# Mutating a minibinder against an MmcQ/YjbR family protein

The target is an MmcQ/YjbR family DNA-binding protein from Bacillota.

Target sequence: MQEAPFSMKKPNIAKLVEFGFAEKDGAYTYETRIAQGQLQMTVTVSGGNAHARVIDPATGEEYVLHRTAGAVGAFVGMVRADHEAVLTEIAEACFEPDVFKSARAQEAISYVRAVYGSELEFLWKRFPGNAVWRREDTRKWYGVLLAVPERKLGIASDGTAEIIDLRADPGVLAALVDGERYFPGYHMNKKHWLTIRLNGSVSAEEIFCRIDESYRLAVK

Starting minibinder: DDAEDIQELFMELLALSILNRTIVDEFLKEFMRLVEAEDAVRHMIDFIEEHREEFPREIVDALREIREASERGNYDRVIDILEELVEAQR

Modelled complex:
């Protein structure tokens, strides 16, 4: 069962290890004390999911009152607060948003990693559906990957759209924008950025060509 | 393009604020349409001033120097200041 701080997120294995998780049989385990050292808390990450247990070391039994509706008191409140704080710290340090689900987004992520060695940067912790790629040499952004409500694109639907923002020469941008597959850059400078829907209507190969052009344009 | 550089750097600085998404989205609608560096700097300064308590102190403290550089038309200096603020968070 997925704890709330990890909802819609995936672990970064290197960061789990850096944080202090120990690996065994494909699972990652972190142990700490909470409630002023009175209880042992264990967080386990396996199969992309995180869950936690609290053990009373005096009895060896699982402590569950922090999860029990109607349980009250200063000690239970302290356990709840410490438990949530540990989970939140782990989620913020070791997990990243798992928001980009489309085949085209995954293909773009793989392509950028393979060709340019760039990983997505999730700069806005409060807005997990927004991530960027930047060139290491110029520090300029060359791609923005977003998951946004379809209504934000003018689509009369309750769904989520995945989109990619890329740099383009203004003349190329003007020729490509059609209001269906290509848009003026979402959340970006409209003179220099375009947006592509990642719904399959633009081929992966065309998206890769647009990424390459954006990389070339991301100069100082 | 100095305006584009300022827009991108401020987008990164917005990550350091505790502003809600609605306020940010409404601001970006106009901000990202600006083509002149002077306009971008003015809108950025006004937005930070309006939301001072939602930004880290060092960003707010930098506004005086940013304003002074912009008044001289020195947008390279504005960009340098913004880059320093972004790098300080790493």
């Amino acid at each position: 069962m997925q704890e709330a701080p990890f909802s819609m997120k995936k672990p970064n294995i290197a960061k789990l290890v850096e944080f202090g998780f120990a690996e065994k049989d494909g699972a990652y385990t972190y142990e700490t004390r909470i409630a002023q050292g009175q209880l042992q808390m264990t967080v386990t990450v396996s199969g992309g999911n995180a869950h936690a247990r609290v053990i009373d070391p005096a009895t060896g039994e699982e402590y569950v009152l922090h999860r029990t509706a109607g349980a009250v008191g200063a000690f239970v409140g302290m356990v709840r607060a410490d438990h949530e704080a540990v989970l939140t710290e782990i989620a913020e340090a070791c997990f990243e948003p798992d928001v980009f689900k489309s085949a085209r987004a995954q293909e773009a992520i793989s392509y950028v990693r393979a060709v340019y060695g760039s990983e997505l940067e999730f700069l806005w912790k409060r807005f997990p559906g927004n991530a960027v790629w930047r060139r290491e040499d110029t520090r300029k952004w060359y791609g923005v990957l977003l998951a946004v409500p379809e209504r934000k694109l003018g689509i009369a639907s309750d769904g989520t759209a995945e989109i990619i923002d890329l740099r383009a020469d203004p003349g190329v941008l003007a020729a490509l924008v059609d209001g269906e597959r290509y848009f003026p850059g979402y959340h970006m400078n409209k003179k220099h950025w375009l947006t592509i829907r990642l719904n399959g209507s633009v081929s992966a190969e065309e998206i890769f060509c647009r990424i390459d052009e954006s990389y070339r344009l991301a100069v100082k | 393009d100095d305006a584009e550089d300022i827009q991108e750097l401020f987008m990164e600085l917005l990550a350091l604020s505790i502003l809600n998404r609605t306020i940010v989205d409404e601001f970006l609608k106009e901000f990202m349409r600006l083509v002149e560096a002077e306009d971008a700097v003015r809108h950025m300064i006004d937005f930070i001033e309006e939301h001072r308590e939602e930004f880290p102190r060092e960003i707010v403290d930098a506004l005086r120097e940013i304003r002074e550089a912009s008044e001289r038309g020195n947008y390279d200096r504005v960009i340098d200041i913004l880059e320093e603020l972004v790098e300080a968070q790493r």

All structures and binding changes here are computed predictions, and none has been checked by experiment.

Step 1. E4K, R21W and R90I go in together, and predicted affinity falls sharply. In the starting binder, E4 on helix 1 forms a salt bridge with target R167, R21 on helix 2 lies against target F127, and the terminal R90 sits near target R134 and R139. The variant cannot be placed reliably on the target. Lysine facing R167 is a plausible source of repulsion, but the three effects cannot be separated. The start remains the working design.

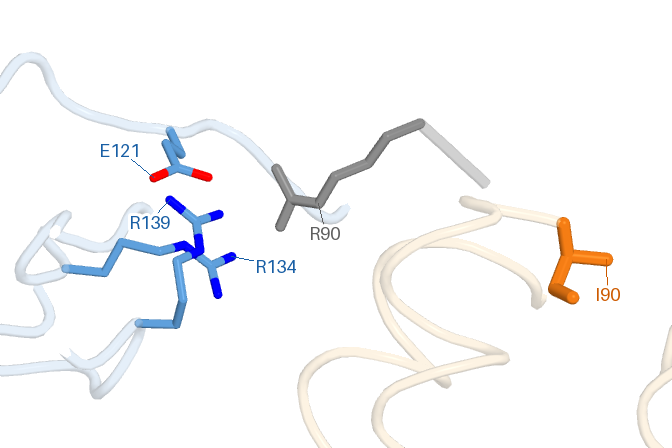
R90I overlaid on the earlier pose near target E121, R134 and R139, with the old side chain gray, the new one orange and target residues blue. The close-ups each come from a single predicted structure, whose polar contacts are dashed; a bond that most other predictions lack is treated as absent in the text.

Step 2. M11Q, on helix 1, is predicted to destabilize the complex severely. The methionine rests against target W124 and W141 and has a backbone hydrogen bond with W124, whereas the glutamine variant has no convincing binding mode. In this sequence context, the nonpolar contact with the tryptophans may be hard to give up. The mutation is dropped.

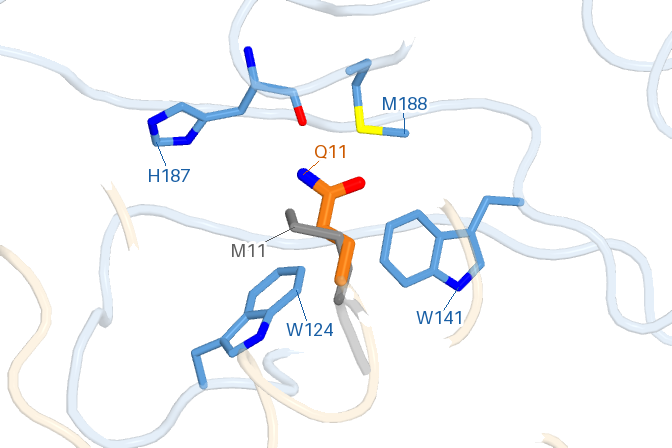
M11Q overlaid on the earlier pose, with target W124, W141, H187 and M188.

Step 3. With K29D, on helix 2, predicted binding is stronger. The lysine has no lasting partner, while the aspartate makes a salt bridge with target K152 and a hydrogen bond to H187. Reversing the charge probably turns an unfavorable neighbor into an attractive one. Elsewhere, binder D1 gains a salt bridge with target K191 and packing against H192, and binder E4 settles against target N189. K29D enters the working design.

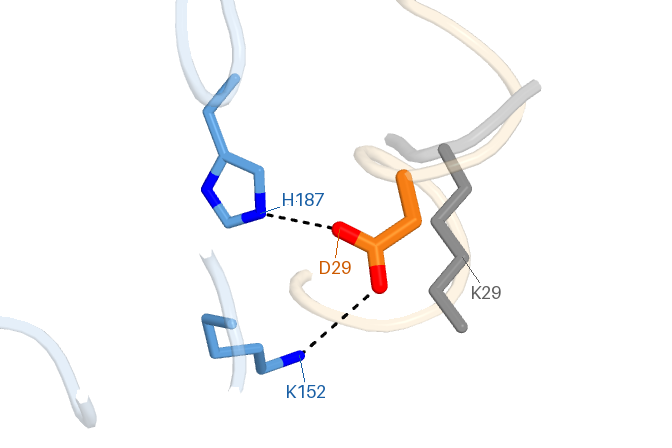
K29D with target K152 and H187.

Step 4. L19Y, in the loop between helices 1 and 2, is predicted to be harmful. The leucine only grazes target R126 and F127. The tyrosine lies against R126, but binder D1 loses its packing on target H192. An aromatic ring beside arginine is often favorable, so the local contacts do not explain the result. The working design keeps its leucine.

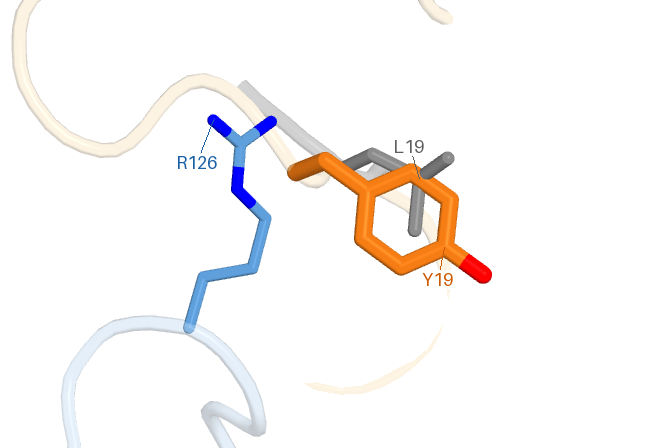
L19Y beside target R126.

Step 5. Combining A15M, L19I and R90K makes predicted binding much weaker. On helix 1, A15 fits against target L123 and W124, while methionine there keeps only W124. Binder I19 reaches target R126, and K90 still holds a positive charge near target R134. Binder D25 gains a hydrogen bond to target H187, but D1, E4 and R21 lose contacts with target H192, W193 and W124, respectively. A bulky residue at 15 may shift the helix, although this step does not isolate it. None is kept.

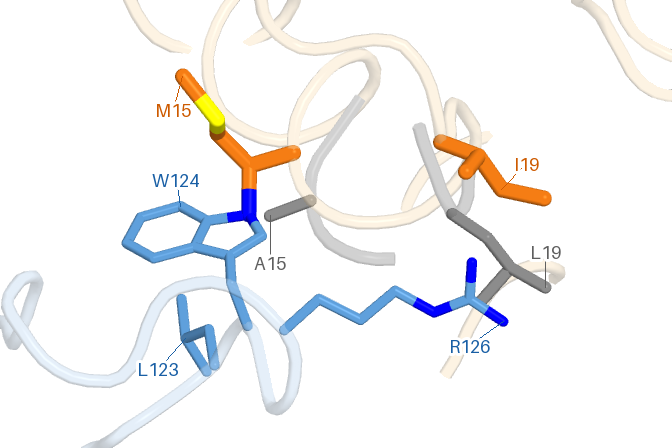
A15M and L19I with target L123, W124 and R126.

Step 6. Helix 2 takes R21Q and D29V, and predicted affinity falls. R21 lies across target W124 and F127 and hydrogen-bonds to N130; glutamine retains only F127. Valine at 29 gives up the links to target K152 and H187. Some contacts form elsewhere, including binder E12 against target L123, while binder D1 loosens. The lost polar interactions probably outweigh the gains, and the pair is discarded.

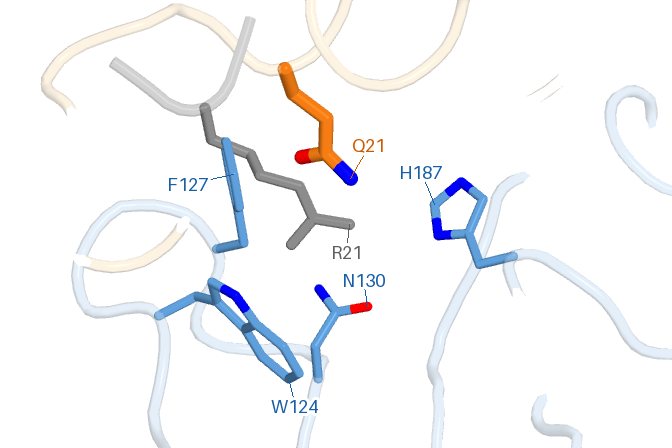
R21Q with target W124, F127, N130 and H187.

Step 7. V24F, also on helix 2, is predicted to be very damaging. Neither side chain touches the target consistently here, so the contacts offer no explanation. The larger ring might disturb the packing of the binder's own helices. Valine stays.

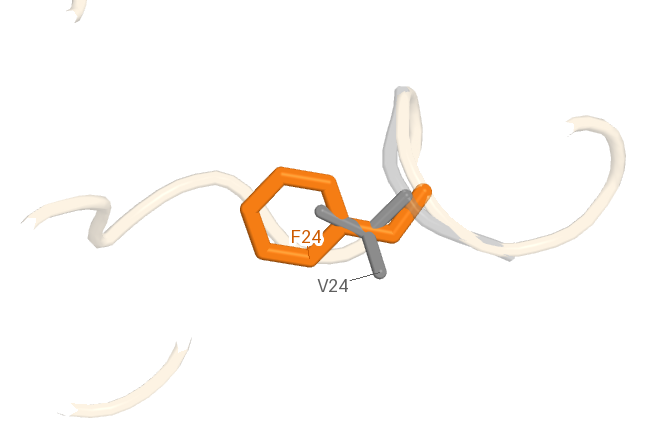
V24F, with no target residue near enough to draw.

Step 8. E4M, I18M and L19Y together are predicted to stabilize the complex. M4 still lies against target N189 and H192 but gives up the glutamate's salt bridge with R167 and hydrogen bond to W193. Binder E8 now bonds to W193 instead, which may compensate, while binder D1 loses target K191. In the loop, M18 lacks the isoleucine's faint contact with target W124, and Y19 meets target R126. Since L19Y alone lowers predicted affinity, the benefit seems to involve one or both methionines. All three join the working design.

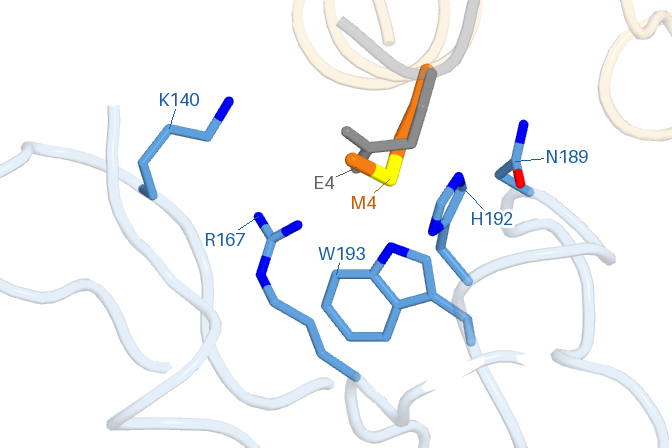
E4M with target K140, R167, N189, H192 and W193.

Step 9. M11Q is paired with M32S, and predicted affinity rises. Q11 keeps the contact with target W141 and adds a hydrogen bond to the H187 backbone. On helix 2, S32 preserves the packing against target H187 and M188 and adds a hydrogen bond to K190. The contrast with step 2 suggests that context matters: by now M11 has no steady contact with target W124, so replacing it may cost less, or the smaller serine may help glutamine fit. Both mutations are carried forward.

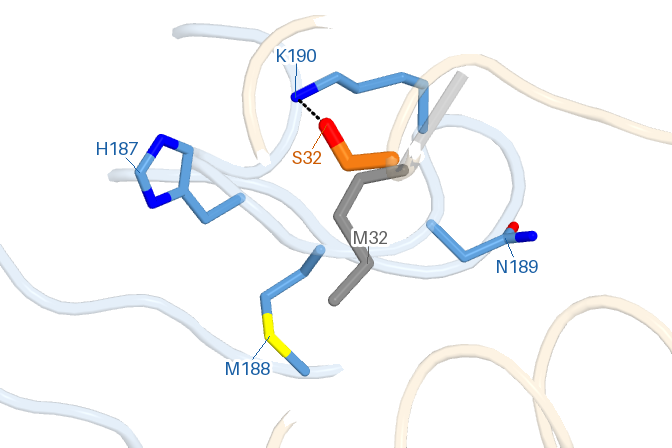
M32S with target H187, M188, N189 and K190.

Step 10. A15G, R21Y and T22L are predicted to be very harmful as a set. Beforehand, binder A15 touches target L123 and W124, R21 touches target F127, and T22 on helix 2 has no regular partner. Afterwards no dependable complex emerges. Glycine removes the contacting methyl group and tends to loosen helices, though either helix 2 mutation could also be responsible. The set is rejected.

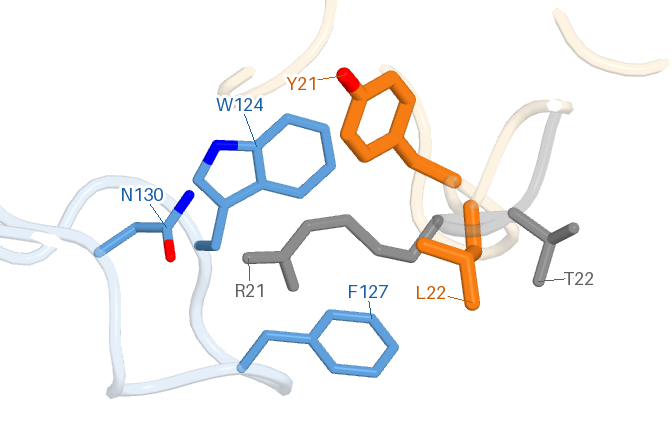
R21Y and T22L overlaid on the earlier pose, with target W124, F127 and N130.

Step 11. R90A is predicted to be harmless, leaving modelled binding about the same. Alanine removes the positive side chain near target R134 and R139 and makes no contact of its own. The apparent repulsion probably costs little, perhaps because a chain end can move away. The working design retains R90.

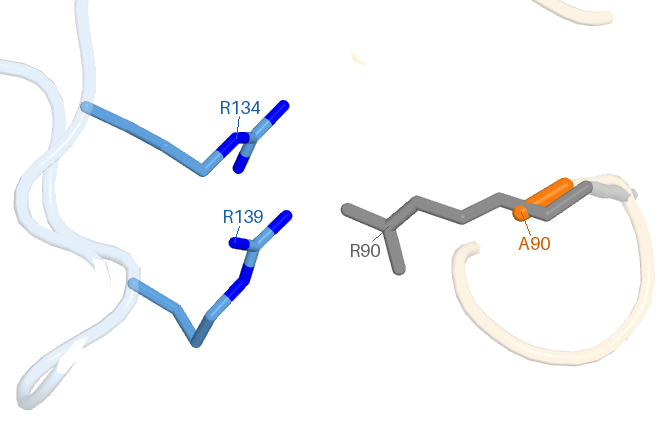
R90A near target R134 and R139.

Step 12. With E8D, L28E and S32P, predicted binding is far weaker. Binder E8, on helix 1, forms salt bridges with target K140 and R167, lies against M188 and W193, and hydrogen-bonds to W193. On helix 2, L28 and S32 both touch target H187. The variant's placement is uncertain, and each mutation is suspect: aspartate shortens the reach, glutamate puts charge into a packing contact, and proline disrupts helices. All are dropped.

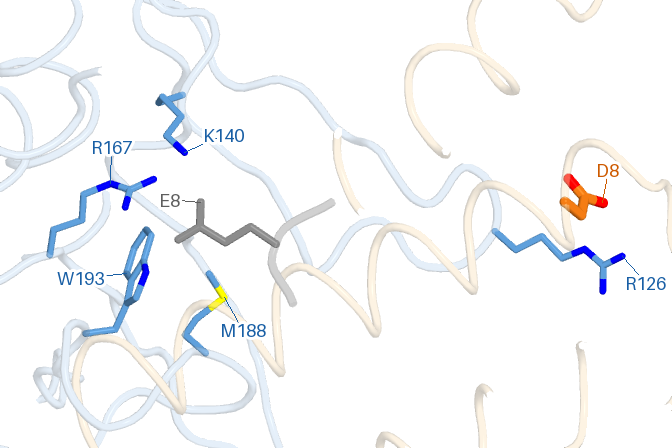
E8D overlaid on the earlier pose, with target R126, K140, R167, M188 and W193.

Step 13. E8R and R33L are predicted to destabilize the complex greatly. Arginine puts a positive charge where E8 pairs with target K140 and R167, whereas binder R33, on helix 2, only brushes target K190. Charge reversal is the likelier cause, but there is neither a trustworthy model of this complex nor a single mutant to confirm it. Neither is kept.

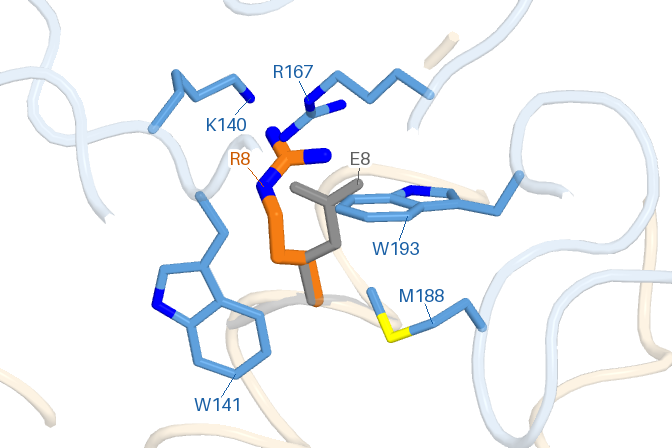
E8R overlaid on the earlier pose, with target K140, W141, R167, M188 and W193.

Step 14. After D1Q, D29Q and S32E, predicted affinity falls steeply. In the working design, D1 engages target H192, D29 engages target K152 and H187, and S32 hydrogen-bonds to target K190. The variant has no well-defined arrangement. Glutamine cannot reproduce the salt bridge at 29, and glutamate may fit poorly at 32, but the individual costs are unknown. The working design is unchanged.

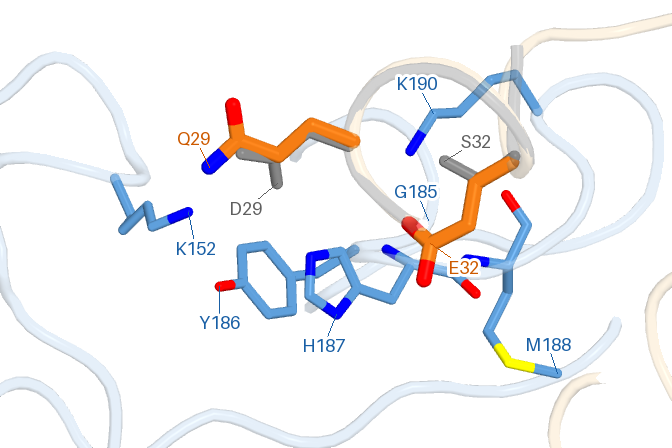
S32E and D29Q overlaid on the earlier pose, with target K152, G185, Y186, H187, M188 and K190.

Step 15. D1H, at the binder's N-terminus, is predicted to be highly damaging. The aspartate rests against target H192 and hydrogen-bonds to it, while the histidine variant cannot be positioned with confidence. A small acid may suit the neighborhood of target K191, and it may also cap helix 1. Losing it could have contributed in step 14 as well. D1 stays.

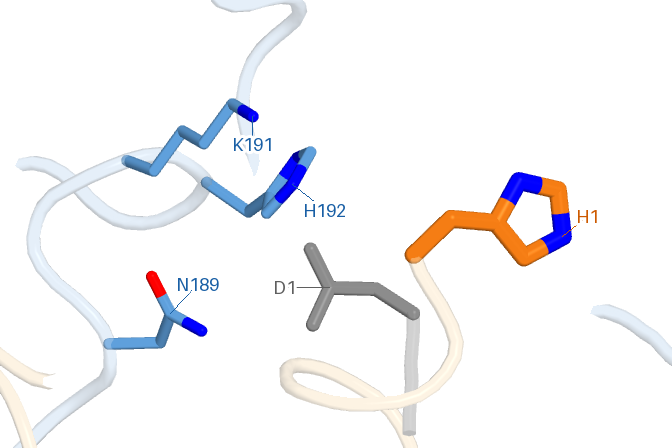
D1H with target N189, K191 and H192.

The best design is the working design from step 9, carrying E4M, M11Q, I18M, L19Y, K29D and M32S. Its interface is modelled with confidence, and its predicted binding is much stronger than that of the start.

Final minibinder: DDAMDIQELFQELLALSMYNRTIVDEFLDEFSRLVEAEDAVRHMIDFIEEHREEFPREIVDALREIREASERGNYDRVIDILEELVEAQR

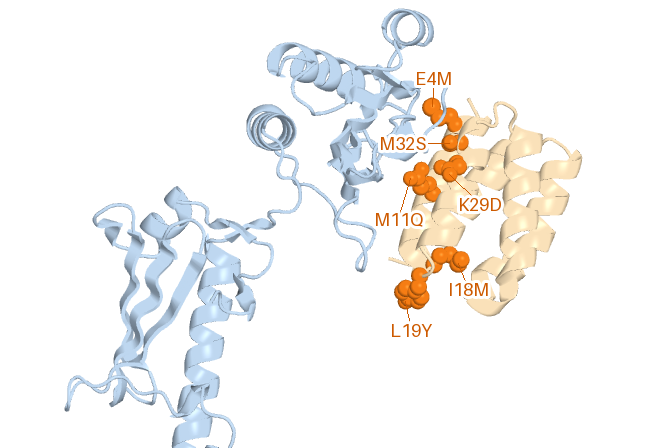
The final complex, with the target pale blue, the binder pale orange and side chains that differ from the start as orange spheres.

The predictions favor a binder that offers acids to this target's basic residues. On helix 1, D5 pairs with target K140, E8 with target K140 and R167, and E12 with target R134, although D5 and E12 are never varied. The clearest evidence, from single mutations, supports aspartate at 29, facing target K152 and H187, and at 1, facing target H192.

Around these charges, the favored binder has methionine at 4 against target N189 and H192, a small alanine at 15 against target L123 and W124, arginine at 21 on target F127, and leucine at 28 on target H187. Valine at 24 also touches target W124 in the final model. Glutamine at 11 and serine at 32 combine packing with hydrogen bonds, but Q11, like Y19, is favored only in company with other mutations.

The predictions argue against histidine at 1 and phenylalanine at 24. Less directly, because the mutations come in groups, they disfavor positive charge at 4 or 8, a shorter acid at 8, bulk or glycine at 15, replacing R21 or D29, an acid at 28, and proline or glutamate at 32. Removing the charge at 90 brings no predicted gain.